The target was a class I/II-fold aminotransferase from Pseudomonadota, a pyridoxal phosphate-dependent enzyme, though the sequence used may be only one domain of it.

Target sequence: MGICGSVIDEAIAAQVLEQRDRLLSDTHARIGQRLKTMREWIAGEPLVDWVEPTGGVVCLPHLSGLVGRDMTRFHQRLLADHGTYVGPGHWFDMPAQFVRIGFDWPTAAELQQGLAGISAAMRVELAAS

The binding site spanned both helices and loops, and the starting design was a 65-residue minibinder with three helices.

Starting binder: GPSLLERFAEAEGLDYDKLSPFQRRFLARHVRNALEADDADPGQPFRLPPERREVFRAIVEEYPQ

Co-folded model of the target and the binder:
Amino acid sequence: MGICGSVIDEAIAAQVLEQRDRLLSDTHARIGQRLKTMREWIAGEPLVDWVEPTGGVVCLPHLSGLVGRDMTRFHQRLLADHGTYVGPGHWFDMPAQFVRIGFDWPTAAELQQGLAGISAAMRVELAAS
Amino acid sequence: GPSLLERFAEAEGLDYDKLSPFQRRFLARHVRNALEADDADPGQPFRLPPERREVFRAIVEEYPQ
């Protein structure tokens, strides 16, 4: 019963700290990959610009190509046609062409598909009369 | 009467009756994510205004999944 209780406790604590460090490292790497995906989308999508976030897992891109367009219709089509939704700017007292994108909570594939859907829906909106 | 999620969707310009059950759940998930992100990082650059936070909290409580 009383053998090396403190040694066992030290071994468990060391194991917990090592697992915590691994989990934190994995999380930082995942967030970095998601931010890289966002940067690549912004760089390749001329209809969008942003102030790149300095931290966190959300961003507020500006759909500058849709200035003057019907954003309600854009959001309706995005959801109906692509199964994607982004937080409208008015949720945050921002102009309607800003959108909130949380880039860590979807899978990597879901994020890629969602961004492609946004790009496609923007072009449909621009082609509409 | 209509649920809080339905009233919210209609106020956002979405036709709730045309949304599938899956799309309705997805909308609720986005409301939850926006609220949780706002709660988790009070220093983030874009905050939900207090009144909208309360609306979102009520929706999340009514639509827990």
């Amino acid at each position: 019963m009383g053998i090396c209780g403190s040694v066992i406790d030290e071994a468990i604590a060391a194991q917990v700290l090592e697992q915590r460090d691994r989990l934190l490292s994995d999380t930082h790497a995942r967030i970095g990959q998601r931010l890289k995906t966002m940067r690549e989308w912004i760089a390749g999508e001329p209809l969008v610009d942003w102030v790149e976030p300095t931290g966190g897992v959300v961003c507020l891109p500006h759909l500058s190509g849709l200035v003057g367009r019907d954003m309600t219709r854009f959001h309706q089509r995005l959801l109906a046609d692509h199964g994607t939704y982004v937080g409208p700017g008015h949720w945050f007292d921002m102009p309607a062409q800003f959108v909130r994108i949380g880039f860590d909570w979807p899978t990597a594939a879901e994020l890629q598909q969602g961004l492609a859907g946004i790009s496609a829906a923007m072009r449909v909106e621009l082609a509409a009369s | 009467g209509p649920s809080l999620l339905e009233r919210f969707a209609e106020a956002e310009g979405l036709d709730y009756d045309k949304l599938s059950p899956f799309q309705r759940r997805f909308l609720a998930r986005h409301v939850r994510n926006a609220l949780e992100a706002d709660d988790a990082d009070p220093g983030q650059p874009f905050r939900l205004p207090p009144e909208r936070r309360e609306v979102f909290r009520a929706i999340v409580e009514e639509y827990p999944q």

The target offered aromatic side chains (Y85, W91, F92, W105), aliphatic ones (V57, V58, L79) and charges (D93, R100, E110). All structures and binding changes described here came from computation, not experiment. Each trial made substitutions in the parent sequence, meaning the best binder up to that point. Residues belong to the binder unless identified as the target's.

## Trial 1: L27R

L27, in helix 2, rested against target Y85. Replacing it with arginine was predicted to impair binding severely, and no reliable bound arrangement emerged. A charged group was probably a poor replacement for leucine's hydrophobic contact with the ring.

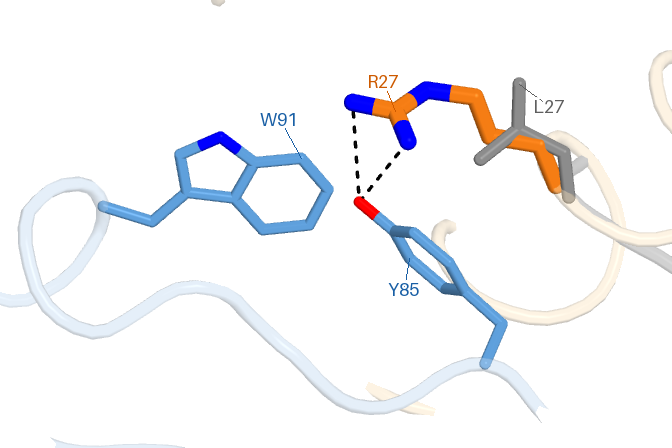
L27R near target Y85 and W91, with the old side chain in gray, the new one in orange and target residues in blue. Only one of the repeated predictions is pictured each time, with dashes for its possible hydrogen bonds; the text goes by what most predictions agree on, which may be fewer bonds.

## Trial 2: L14Y+H30R+A34V

L14 touched target Q76, while A34 touched target W91 and R100. H30 lay against target Y85 and W105 and hydrogen-bonded to the former's backbone. Together, the substitutions were predicted to impair binding. Y14 added target L79 and Y85, R30 lost the hydrogen bond, and V34 traded target R100 for F92. L48 also left target W91, so the added bulk may have disturbed the fit.

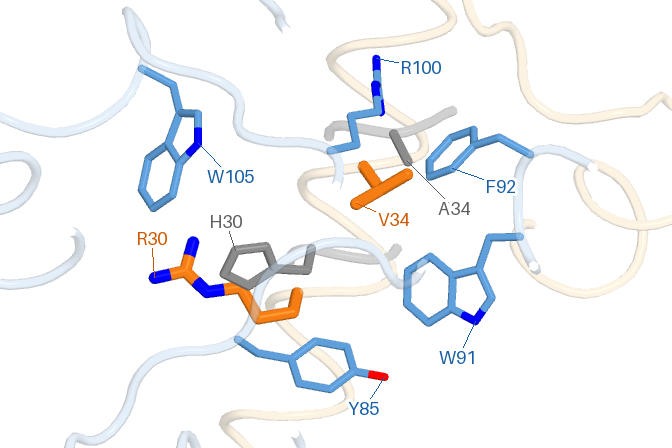
H30R and A34V among target Y85, W91, F92, R100 and W105.

## Trial 3: Q44S

The loop residue Q44 only grazed target V58. Serine here was predicted to impair binding. It made no lasting contact, perhaps being too short, although so faint an interaction hardly explains the result.

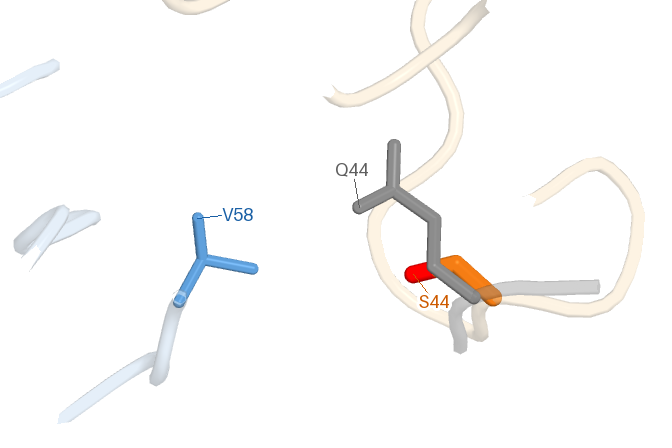
Q44S beside target V58.

## Trial 4: G13R+R52M

The backbone of G13 hydrogen-bonded to target Q76. R52, in helix 3, lay against target W91 and hydrogen-bonded to its backbone. The pair was predicted to impair binding greatly, leaving the binder's placement uncertain. Methionine cannot make arginine's side-chain hydrogen bond, and losing glycine may have strained the loop; either could be responsible.

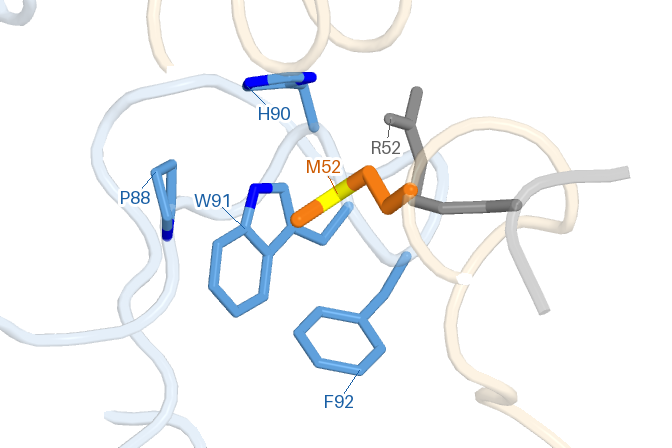
R52M overlaid on the parent's pose near target P88, H90, W91 and F92.

## Trial 5: H30A+Q44N

H30 contacted target Y85 and W105 from helix 2, and Q44 brushed target V58. Shortening both was predicted to improve binding, and this variant became the parent sequence. A30 retained only the packing against target Y85, while N44 skimmed target V58 and R100. Elsewhere, E12, L14 and Q23 gained packing with target W91, Y85 and L79, respectively. A smaller residue at 30 may have let the binder settle closer, though neither substitution was tested alone.

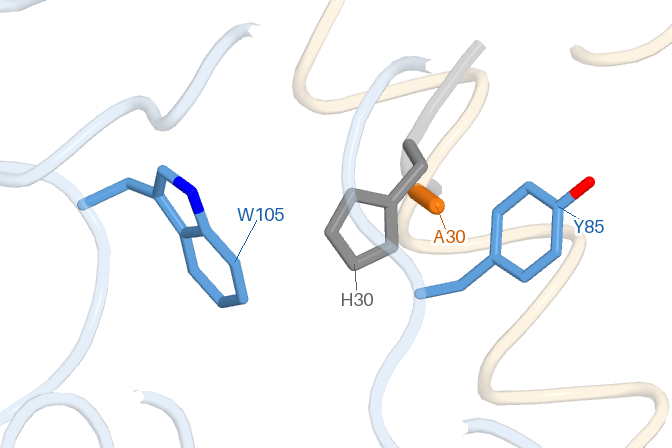
H30A beside target Y85 and W105.

## Trial 6: N33Y+R52I

N33 leaned on target W105, and R52 held target W91 through packing and a hydrogen bond. The combination was predicted to impair binding. Y33 added target P106 and a hydrogen bond to target E110, but I52 kept only the packing, and G13 lost its bond to target Q76. The losses apparently outweighed the gains.

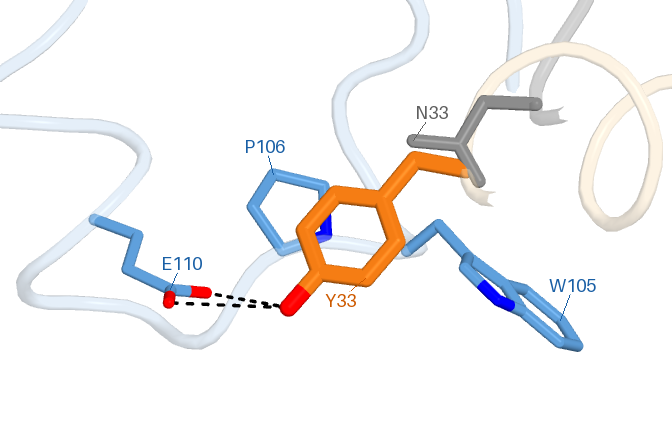
N33Y with target W105, P106 and E110.

## Trial 7: N33Y

N33, the helix 2 neighbor of target W105, was next changed alone. Predicted binding stayed about the same, and the parent sequence was retained. Y33 still met that tryptophan, now joined by A40. This pointed to R52I as the likelier liability in trial 6.

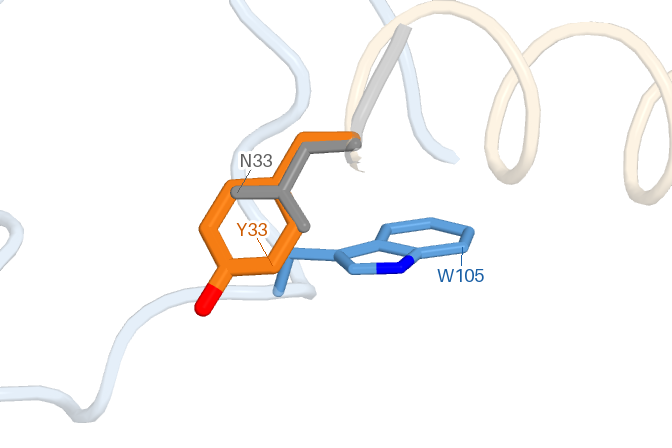
N33Y beside target W105.

## Trial 8: A37D+R47W+R52H

A37 lightly touched target V58 and R100, R47 grazed target F92 and R100, and R52 engaged target W91. These substitutions were predicted to impair binding sharply. Yet D37 formed a salt bridge with target R100, and H52 preserved arginine's interactions. A34 lost its backbone hydrogen bond to target R100, which may have mattered, but the contacts gave no clear explanation.

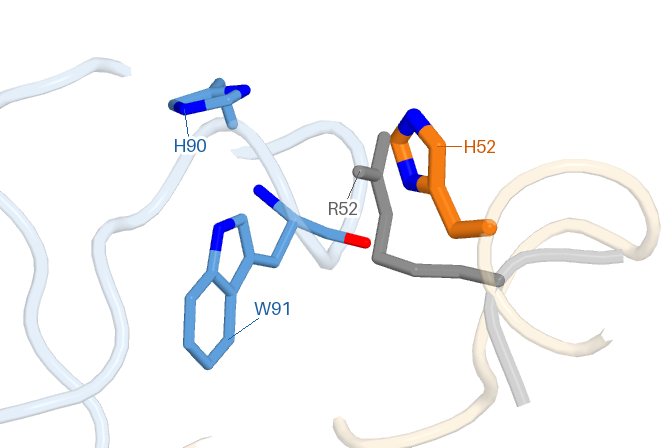
R52H next to target H90 and W91.

## Trial 9: Q23N+N44Q

Q23 sat against target L79 and hydrogen-bonded to the backbone of target A80; N44 skimmed target V58 and R100. Exchanging these amides left predicted binding essentially unchanged, and the pair was not kept. N23 bonded to the backbone of target L79 instead, while Q44 made the same faint contacts, consistent with conservative changes.

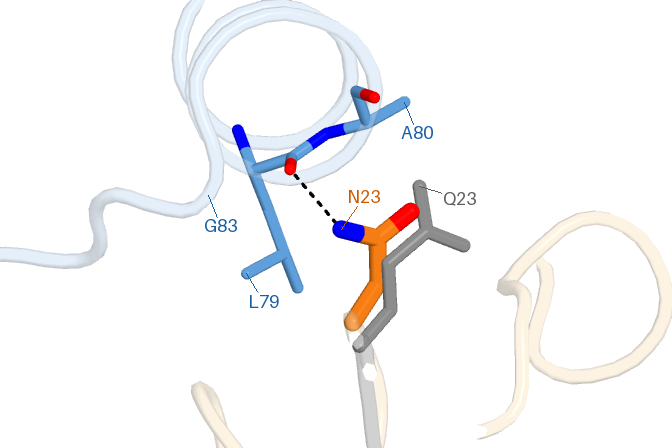
Q23N near target L79, A80 and G83.

## Trial 10: R29W+L48M

R29 lay along target W105 and formed a salt bridge with target E110. L48, in a loop, touched target W91 and F92. The double substitution was predicted to impair binding substantially. W29 kept the packing without the salt bridge, M48 reached only target F92, and R52 lost its bond to target W91. Both charge pairing and hydrophobic fit may have suffered.

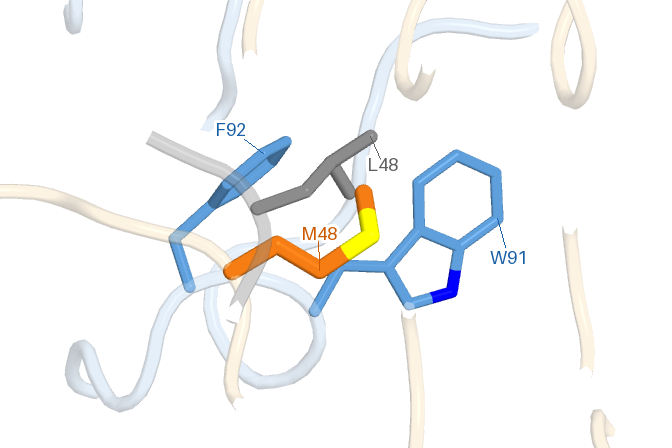
L48M beside target W91 and F92.

## Trial 11: F26L+F56P

F26 covered target G83, and F56 met target W91. This pair was predicted to impair binding severely, with no dependable model of the complex. Proline removes an aromatic ring and tends to break helices, making its arrival in helix 3 a plausible, though unisolated, cause.

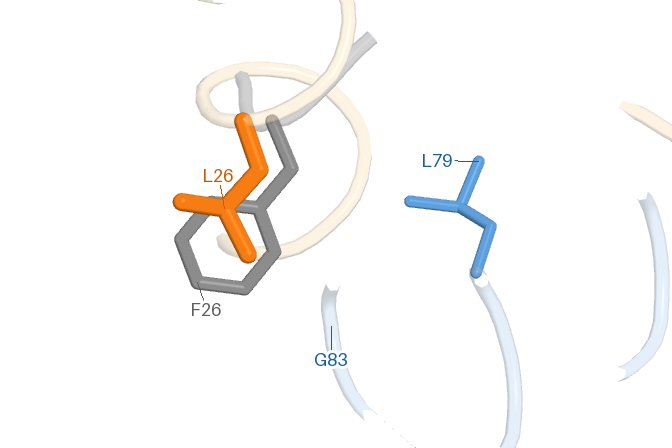
F26L near target L79 and G83.

## Trial 12: A34S+F56Y

A34 and F56 both touched target W91, and the A34 backbone bonded to target R100. Adding a hydroxyl to each was predicted to impair binding greatly. The binder could not be placed with confidence, possibly because burying polar groups beside the tryptophan was costly.

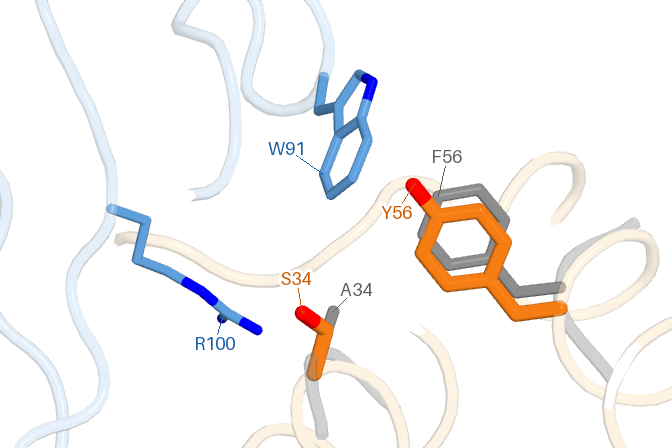
A34S and F56Y with target W91 and R100.

## Trial 13: D38R+D41I+R47Y

D38 formed a salt bridge with target R100. D41 brushed the target's G55–V58 loop, and R47 grazed target F92 and R100. The trio was predicted to impair binding strongly. Neither R38 nor I41 held a contact, Y47 barely reached target F92, and the backbones of A34 and F46 lost their bonds to target R100. Reversing a charge beside that arginine probably contributed.

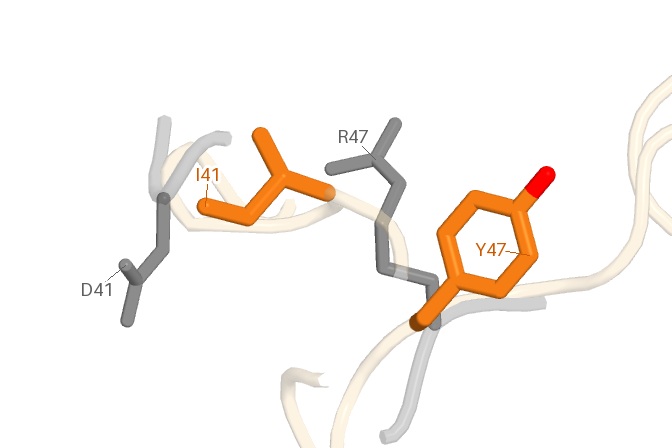
D41I and R47Y, with the old binder overlaid on the new pose.

## Trial 14: F22L

F22, in helix 2, had no consistent contact with the target. Leucine was predicted to improve binding and entered the parent sequence. L22 also stayed off the interface, while D41 gained packing against target V57. The contacts do not explain the benefit, which might reflect a change within the binder's own fold.

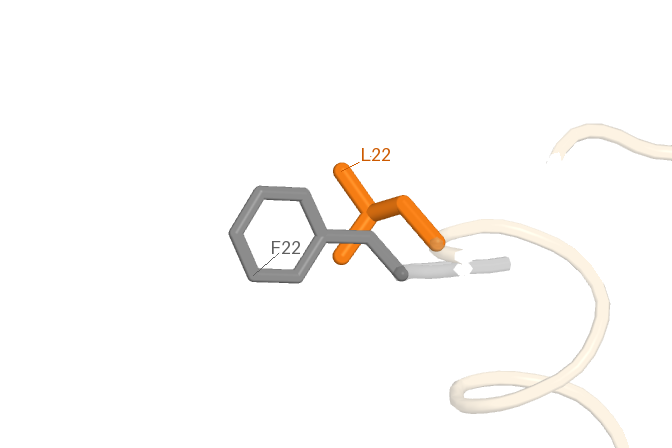
F22L in the binder, with no target residue close enough to be drawn.

## Trial 15: L14I+F26L+R47K

L14 touched target Q76 and Y85, F26 touched target L79 and G83, and R47 skimmed target F92 and R100. The set was predicted to improve binding, and all three were carried forward. I14 kept target Y85, L26 kept target G83, and K47 remained peripheral. R52 gained a salt bridge to target D93, and R29 gained packing with target W105, suggesting better overall seating. The tolerance of F26L here also implicated F56P in trial 11.

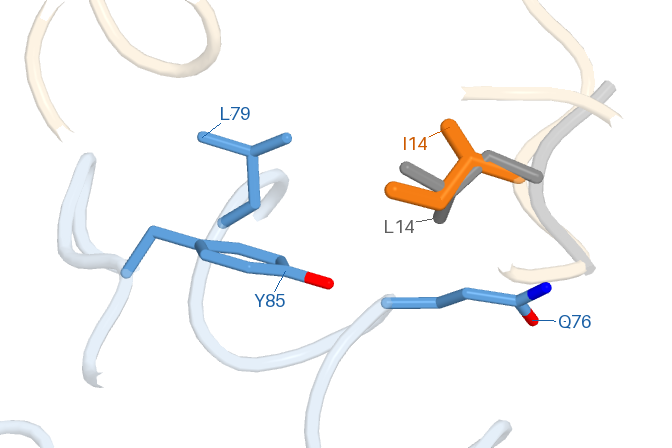
L14I near target Q76, L79 and Y85.

## Trial 16: A40V+N44D

A40 just reached target V57, and N44 now rested on target V58. The changes were predicted to impair binding heavily, and no trustworthy pose resulted. Branched valine may have suited the helix poorly, or aspartate's charge may have been unwelcome beside the target's valines.

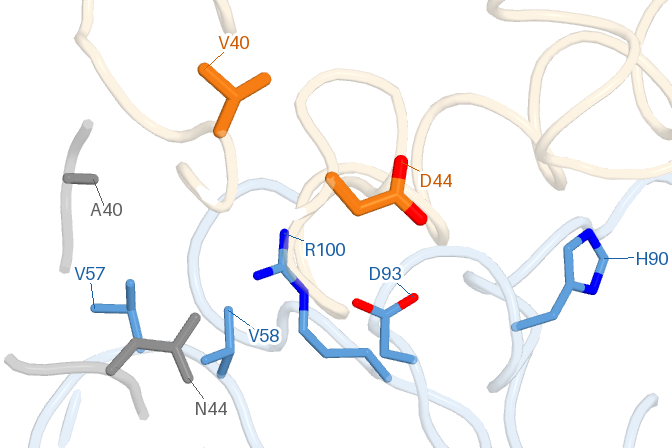
A40V and N44D overlaid on the parent's pose near target V57, V58 and R100.

## Trial 17: L26R+N33Y+K47P

L26 contacted target G83, N33 contacted target W105, and K47 grazed target F92 and R100. This variant was predicted to impair binding. R26 added a hydrogen bond to the backbone of target G83, and Y33 and P47 kept the existing contacts. However, R29 came off target W105 and D41 off target G56, perhaps offsetting the new bond.

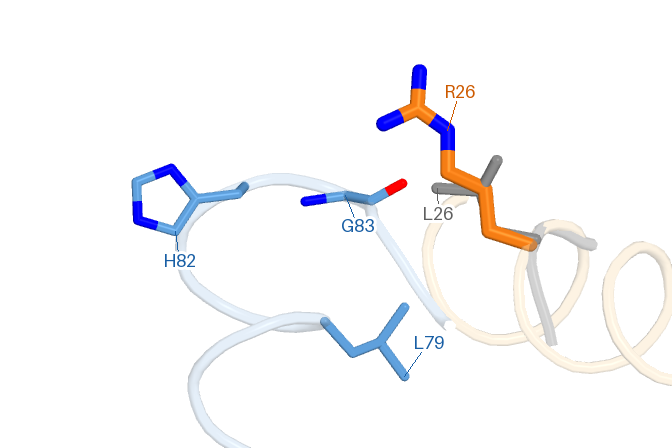
L26R with target L79, H82 and G83.

## Trial 18: D38K+L48M+R52Y

D38 paired with target R100, and L48 touched target W91 and F92. R52 bonded to the backbones of target H90 and W91 and paired with target D93. Replacing all three was predicted to impair binding drastically, with no convincing complex. Neither lysine nor tyrosine could maintain its predecessor's salt bridge, a likely part of the cost.

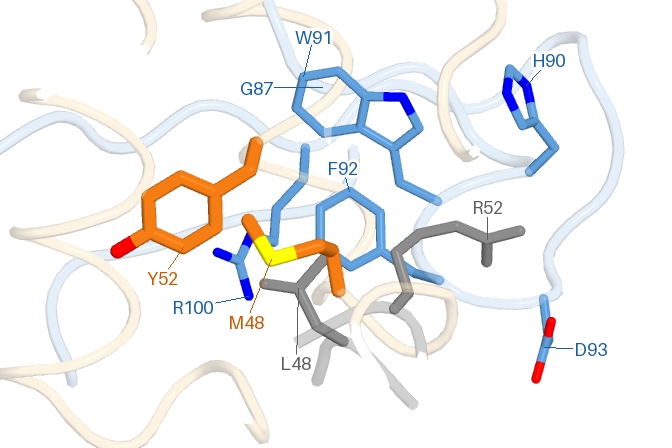
R52Y and L48M overlaid on the parent's pose near target H90, W91, F92 and D93.

## Trial 19: F56N

F56 pressed against target W91 from helix 3. Asparagine was predicted to impair binding greatly. N56 made no stable contact, and A34 also lost its packing against target W91. The small polar amide probably could not replace the ring's hydrophobic surface.

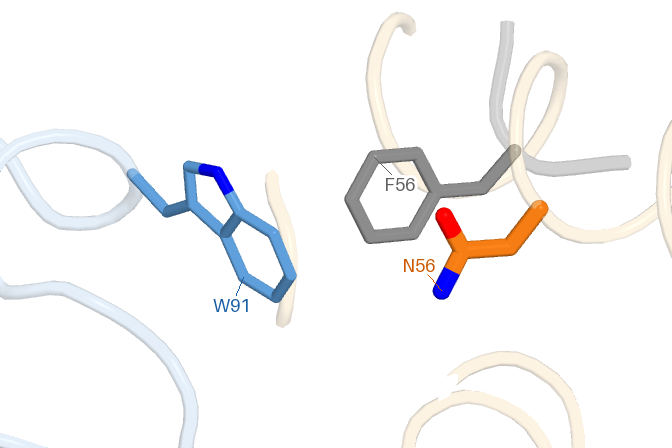
F56N beside target W91.

## The final design

The best design came from trial 15 and carried L14I+F22L+F26L+H30A+Q44N+R47K. Together these were predicted to improve binding greatly over the start, with a confidently modelled interface.

Final binder: GPSLLERFAEAEGIDYDKLSPLQRRLLARAVRNALEADDADPGNPFKLPPERREVFRAIVEEYPQ

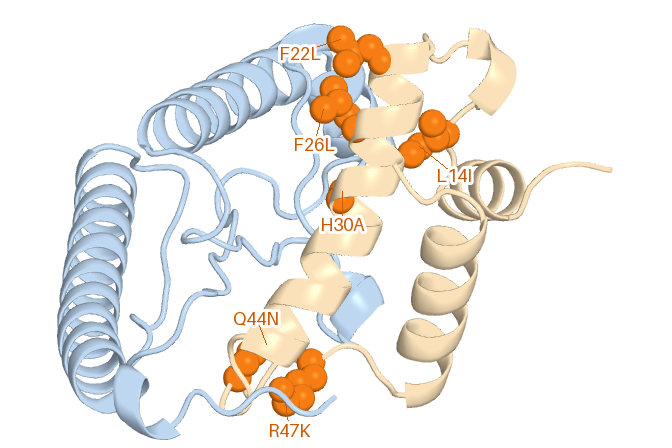
The final complex, with the target in pale blue, the binder in pale orange and side chains that differ from the start as orange spheres.

## What this target wants

The predictions favored hydrophobic side chains around target W91, supplied by F8, A34, L48 and F56, and aliphatic ones against target Y85, supplied by I14, L27 and a small A30. Single substitutions gave the clearest support for leucine at 27 and phenylalanine at 56. Away from the interface, leucine was preferred to phenylalanine at 22.

Around this core, the favored design matched charges: R29 with target E110, D38 with target R100, and R52 with target D93. Every variant replacing one of these fared worse, though always alongside other substitutions. Position 44, beside target V58, did best with a neutral amide.

The predictions argued against charge at 27, polar residues or proline at 56, and charge reversal at 38. Extra contacts alone were a poor guide, since several variants gained a hydrogen bond or salt bridge while their predicted binding fell.